# Substitutions in a minibinder against the toxin RelE

The target is the bacterial addiction module toxin RelE.

Target sequence: MQYDIVKTKRFKTAYKKVSQLKGFKEDIFVQVVTELAEGNALDATYRDHALMGNLRTFRECHLAPDILLLYQIDKNVLTLALVNIGSHASLFR

Starting binder sequence: MSFLAGFSDSELREFLRQSPEVLERARELARTSDPEAAEQIRHMARIHEEMMADVEEELRRRAQ

Backbone model:
Amino acid sequence: MQYDIVKTKRFKTAYKKVSQLKGFKEDIFVQVVTELAEGNALDATYRDHALMGNLRTFRECHLAPDILLLYQIDKNVLTLALVNIGSHASLFR
Amino acid sequence: MSFLAGFSDSELREFLRQSPEVLERARELARTSDPEAAEQIRHMARIHEEMMADVEEELRRRAQ
């Protein structure tokens, strides 16, 4: 893998909740994270995109229609940081 | 192939059923947030709407 995977505390906490959701598919999560860690572009259907403004170094992509992965790649230290994961409902509460 | 192919009709339809409420909550949250946060929320809402269109297209494809 090109990037070492690190998980933030926020991601680990959120993952416990999200992994219990009906729409969560672990095989999709593993596939997406593996592609990102190998430095590969995601298929366009995941709607992978940079955030806006001051958050432009963060990216998000879909793992399900309503579940998003927030991540950041730091090319200086070759790290893929899994920053957060959640549904739009939880993000817009 | 879209990753949506891995989801059932019921999962895709439930996403669409919940989407109006999700978007309304996003509009409310943006209205009560500072300008920078509000713009980020509206951007995320636009991405949600794009996913709704993708889901509608996938369901239509399955019906053919």
């Amino acid at each position: 893998m090109q990037y070492d995977i690190v998980k933030t505390k926020r991601f680990k906490t959120a993952y416990k909740k999200v992994s219990q959701l009906k729409g969560f598919k672990e095989d999709i999560f593993v596939q997406v994270v593996t592609e990102l860690a190998e430095g590969n572009a995601l298929d366009a259907t995941y709607r992978d995109h940079a955030l806006m403004g001051n958050l432009r170094t963060f990216r998000e992509c879909h793992l399900a229609p309503d579940i998003l992965l927030l991540y950041q790649i730091d090319k200086n230290v070759l790290t893929l940081a899994l920053v957060n994961i959640g549904s739009h409902a939880s993000l817009f509460r | 192939m879209s990753f949506l192919a891995g989801f059932s009709d019921s999962e895709l339809r439930e996403f669409l059923r919940q989407s109006p409420e999700v978007l309304e909550r996003a509009r409310e949250l943006a209205r009560t947030s500072d300008p920078e946060a509000a713009e980020q929320i509206r951007h995320m809402a636009r991405i949600h709407e794009e996913m709704m269109a993708d889901v509608e297209e996938e369901l239509r494809r399955r019906a053919q």

All structures and changes in binding described here come from computation, not from measurement.

## E11R and I47V

Binder Glu11 forms a salt bridge with target Lys25, and binder Ile47 rests against target His49. With E11R and I47V, predicted binding is essentially unchanged, and the starting design remains the running best. Arg11 pairs with target Asp66 instead and Val47 still meets His49, so one salt bridge may compensate for the other.

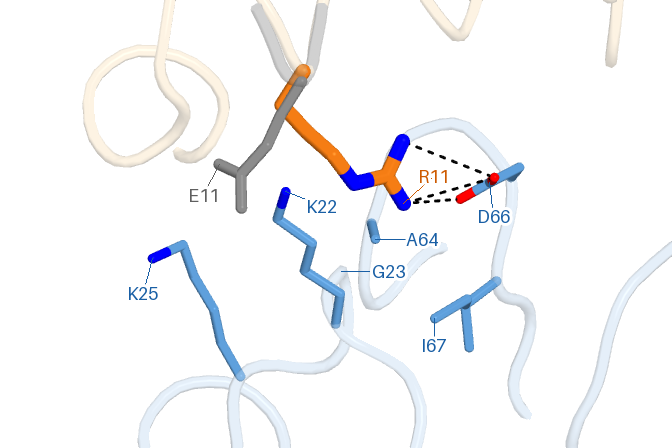
E11R near target Lys25 and Asp66, with the old side chain gray, the new one orange and target residues blue. Only one of the repeated predictions is pictured each time, with dashes for its possible hydrogen bonds; the text follows the consensus of the predictions, so the two can differ.

## F3Y and Q40H

Phe3, in the binder's N-terminal loop, nestles among target Ile28, Thr45, Tyr46, His62, Leu63 and Ala64, while binder Gln40 hydrogen-bonds to the backbone of target Met52. The mutant ranks far lower. It cannot be placed reliably on RelE; an added hydroxyl may fit poorly in the largely nonpolar Phe3 pocket, although His40 could contribute.

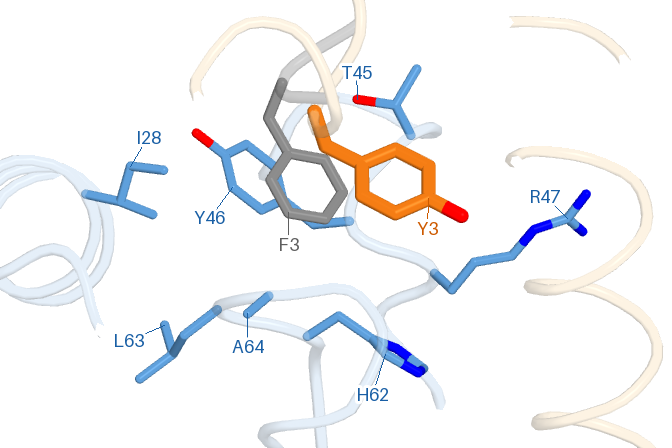
F3Y, overlaid on the earlier pose, among target Ile28, Tyr46 and Leu63.

## F15V and V22K

In the binder's first helix, Phe15 lies against target Pro65 and Asp66, and Val22 against target Phe92. Predicted affinity decreases when both are replaced. Val15 reaches only Pro65, and Lys22 leaves Phe92 for a salt bridge with Asp66, which apparently does not repay the lost nonpolar contact.

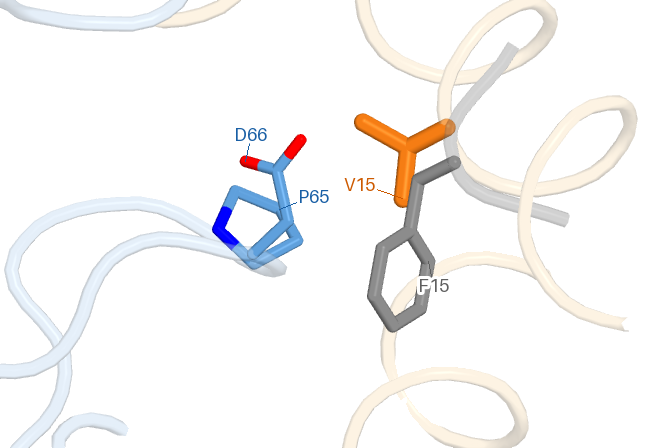
F15V beside target Pro65 and Asp66.

## F7Y and Q40M

These substitutions alter binder Phe7, which sits among target Lys25, Ile28, Ala64 and Pro65, and binder Gln40, the partner of the target Met52 backbone. Predicted binding is much weaker. No dependable binding mode emerges, perhaps because the Phe7 site disfavors a polar ring, though the effect of Met40 is not isolated.

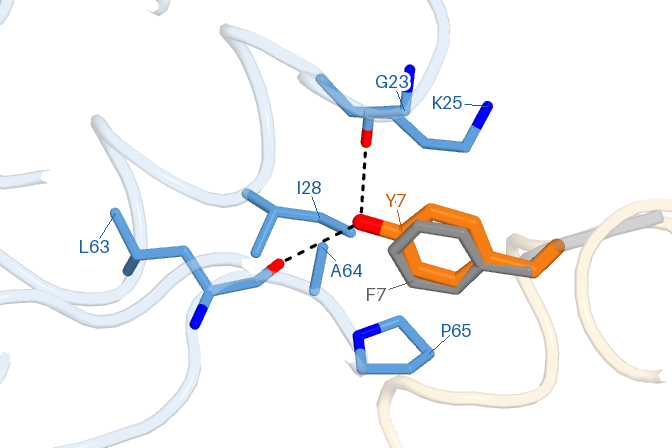
F7Y with target Lys25, Ile28, Ala64 and Pro65.

## F3D and Q40M

Aspartate replaces binder Phe3 in the pocket by target Tyr46 and Leu63, and methionine again replaces Gln40 beside target Met52. This mutant is predicted to bind far worse. Its placement is uncertain, and exchanging a buried ring for a charge is a likely cause.

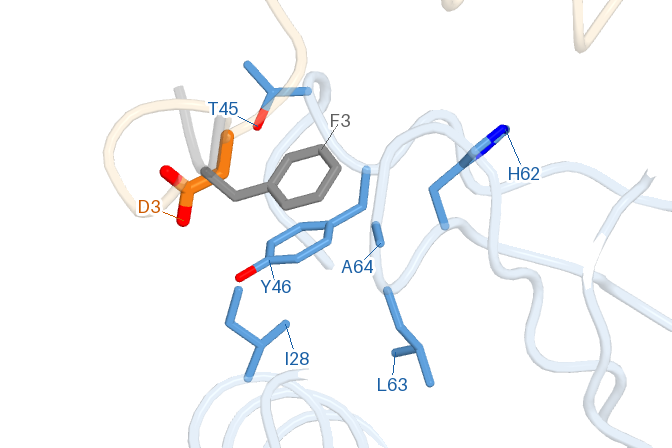
F3D, overlaid on the earlier pose, with target Ile28, Tyr46 and Leu63.

## Q40D and E50L

In the binder's second helix, Gln40 bonds to the target Met52 backbone and Glu50 forms a salt bridge with target Arg47. Predicted affinity increases with Q40D and E50L, and this mutant becomes the running best. Asp40 keeps the hydrogen bond and adds packing against Met52, while Leu50 lies along Arg47, which still pairs with binder Asp54. Better packing at either site could explain the gain.

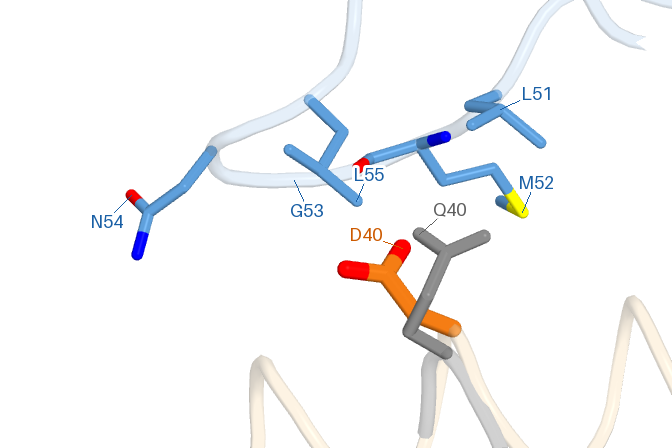
Q40D beside target Met52, Gly53 and Asn54.

## F3Y and F7Y

Both phenylalanines of the binder loop, which share contact with target Ile28 and Ala64, become tyrosine. Predicted binding is greatly reduced. The complex has no trustworthy arrangement, and since position 40 is untouched here, the result suggests that at least one of these sites rejects a hydroxyl.

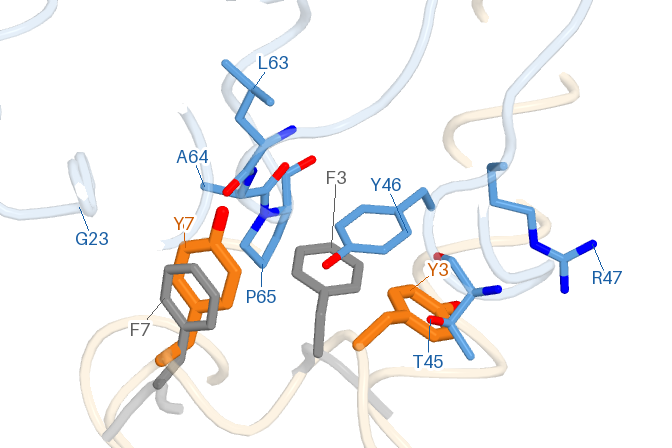
F3Y and F7Y, overlaid on the earlier pose, near target Tyr46, Ala64 and Pro65.

## F15K and E36Y

Binder Phe15 covers target Pro65 and Asp66, while binder Glu36 touches target Gly53 and hydrogen-bonds to the Asn54 backbone. With lysine and tyrosine in their places, the design ranks far lower. No reliable contacts are available to interpret, though loss of the Phe15 ring would also fit the F15V result.

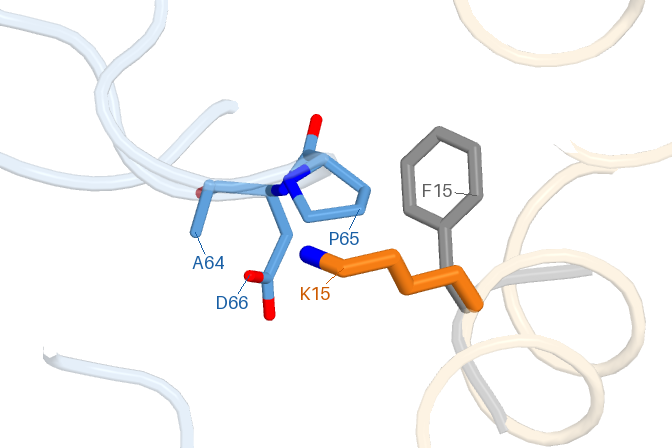
F15K, overlaid on the earlier pose, by target Pro65 and Asp66.

## M44E and E49R

Binder Met44 contacts target Phe92, whereas binder Glu49 has no lasting target partner. Predicted binding stays about the same, and neither substitution is kept. Glu44 still meets Phe92 and hydrogen-bonds to target His49, a gain perhaps offset by the like charge of nearby target Glu60. Arg49 finds no steady partner either.

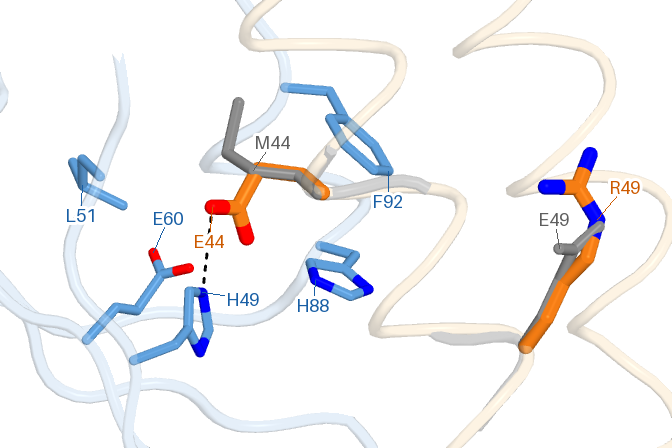
M44E and E49R, shown with target His49, Glu60 and Phe92.

## L29F and I47L

Binder Leu29 leans on target Phe92, and binder Ile47 on target His49. Predicted affinity decreases sharply in the double mutant. Both new side chains keep those partners, and although binder Met51 loses target Arg47, the contacts do not explain so large a drop.

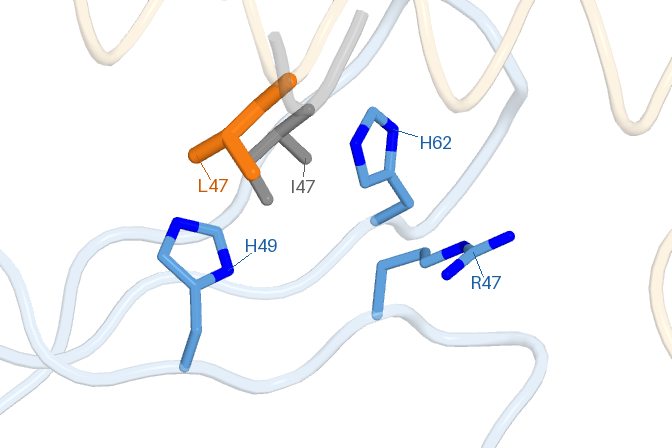
I47L near target Arg47, His49 and His62.

## F7Y and L50E

F7Y modifies the binder ring beside target Ile28 and Pro65, and L50E restores the original glutamate where leucine meets target Arg47. The mutant is predicted to bind much worse. Its position on RelE is unresolved; because the starting design docks with Glu50, Tyr7 is the likelier cause.

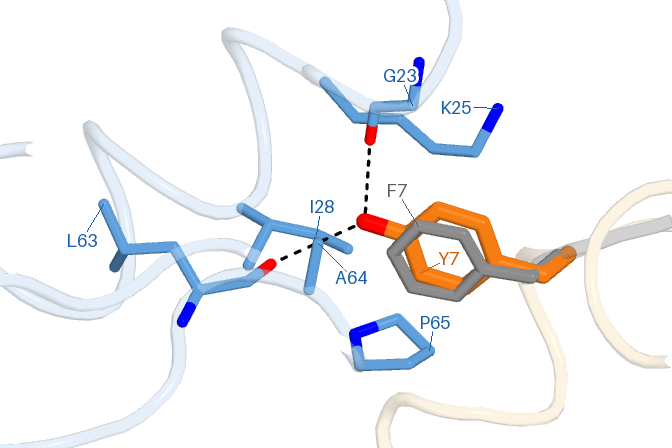
F7Y among target Lys25, Ile28 and Pro65.

## A26T and I47V

Binder Ala26 abuts target Phe92, and binder Ile47 touches target His49. Predicted binding is weaker after these substitutions. Thr26 loses Phe92 and only grazes target His88, while Val47 retains His49 and binder Met44 gains target Glu60 and His88. Since I47V appeared in a neutral mutant, threonine may simply be too bulky or polar at position 26.

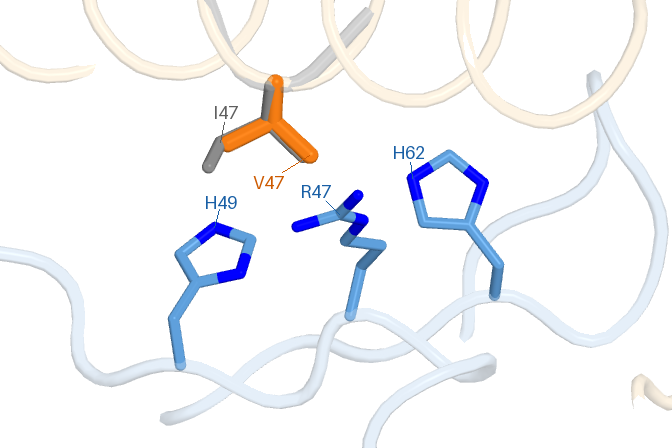
I47V beside target Arg47, His49 and His62.

## I41M and V55M

Methionine replaces binder Ile41, which brushes target Phe92, and binder Val55, which rests on target Pro65. This mutant ranks far lower. The methionines engage those same partners and some neighboring contacts form, but binder Phe7 loses Pro65, Ala26 loses Phe92, and His48 loses its hydrogen bond to target His88. The longer side chains may shift the binder.

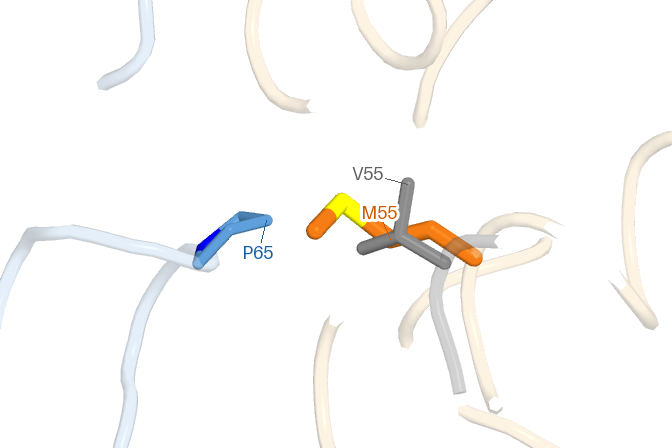
V55M next to target Pro65.

## M44S and D54E

Binder Met44 meets target Phe92, and binder Asp54 forms a salt bridge with target Arg47. With M44S and D54E, predicted binding is strongly reduced. The bound geometry is uncertain; serine may leave a gap by Phe92, or the longer acid may pair poorly with Arg47.

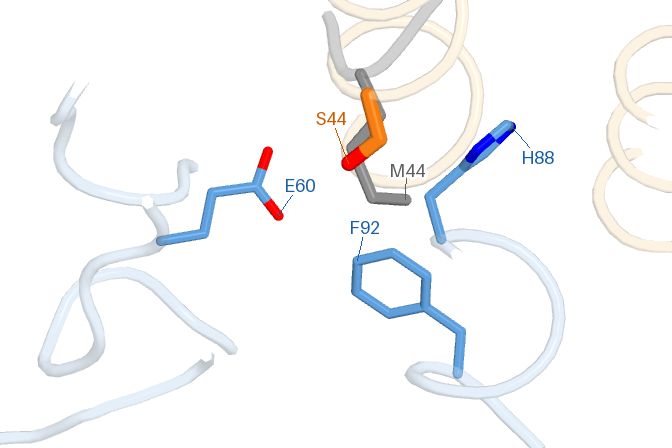
M44S with target Glu60, His88 and Phe92.

## D40F and M44E

Binder Asp40 touches target Met52 and bonds to its backbone, while binder Met44 contacts target Phe92. Predicted affinity increases greatly, making this mutant the running best. Phe40 lies against target Leu55 and Leu91. Glu44 hydrogen-bonds to target His88 and contacts Leu91 and Phe92, despite the nearby Glu60, and binder Phe3 gains a backbone hydrogen bond to target Thr45. Because M44E with E49R was neutral, burial of the new ring plausibly drives the gain, though the substitutions may cooperate.

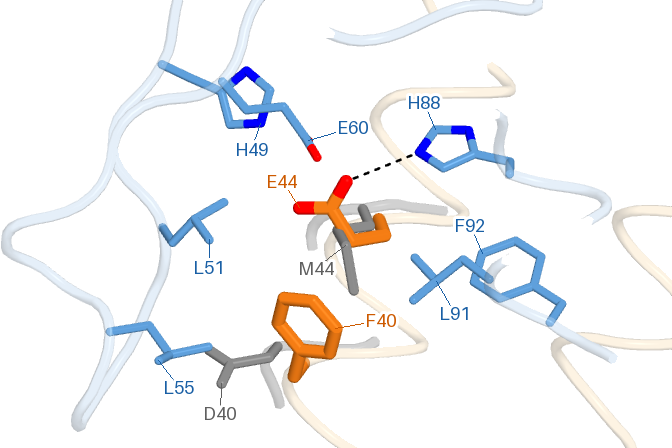
D40F and M44E among target Leu55, Glu60, His88, Leu91 and Phe92.

## M1N and E44N

Asparagine replaces binder Met1, which skims target Asp43, and binder Glu44, which engages target His88, Leu91 and Phe92. Predicted binding is far weaker. No convincing complex results; asparagine, like serine, may be too short at position 44, although an effect of M1N cannot be excluded.

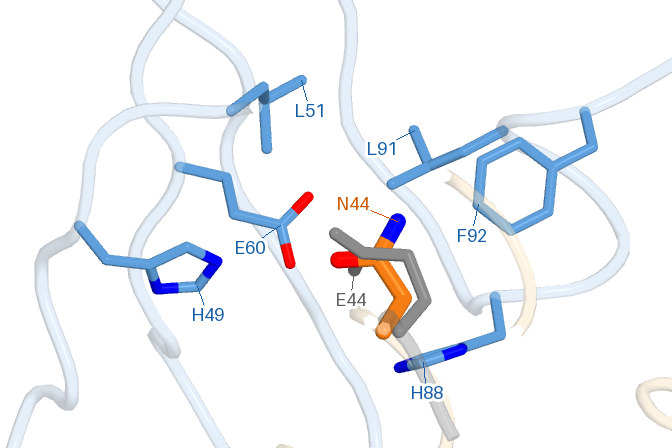
E44N near target Glu60, His88, Leu91 and Phe92.

## The design with Q40F, M44E and E50L

The overall best carries Q40F, M44E and E50L and is predicted to bind far better than the start, with a confidently modelled interface.

Final binder sequence: MSFLAGFSDSELREFLRQSPEVLERARELARTSDPEAAEFIRHEARIHELMMADVEEELRRRAQ

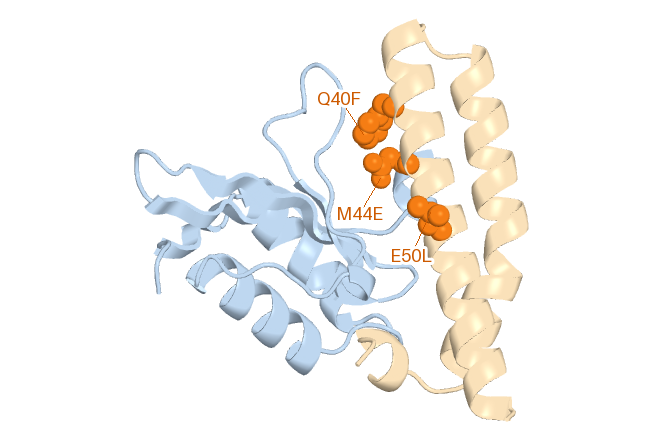
The final complex, with RelE pale blue, the binder pale orange and the Q40F, M44E and E50L side chains as orange spheres.

The predictions favor a binder that covers two largely nonpolar regions of RelE. Around target Ile28, Tyr46, Ala64 and Pro65, they favor phenylalanine at binder positions 3, 7 and 15. Around target Leu55, Leu91 and Phe92, they favor an aromatic ring at binder position 40, nonpolar Val22 and Leu29, a small Ala26, and a side chain as long as glutamate or methionine at 44. Binder His48 supplies a hydrogen bond to target His88, while binder Leu50 and Asp54 offer target Arg47 both packing and an opposite charge.

The predictions disfavor hydroxyls or charge in place of the loop phenylalanines, short polar residues at 44, and the bulkier or reshaped pairs L29F with I47L and I41M with V55M. Because every mutant changes two residues, these single-position preferences remain inferences.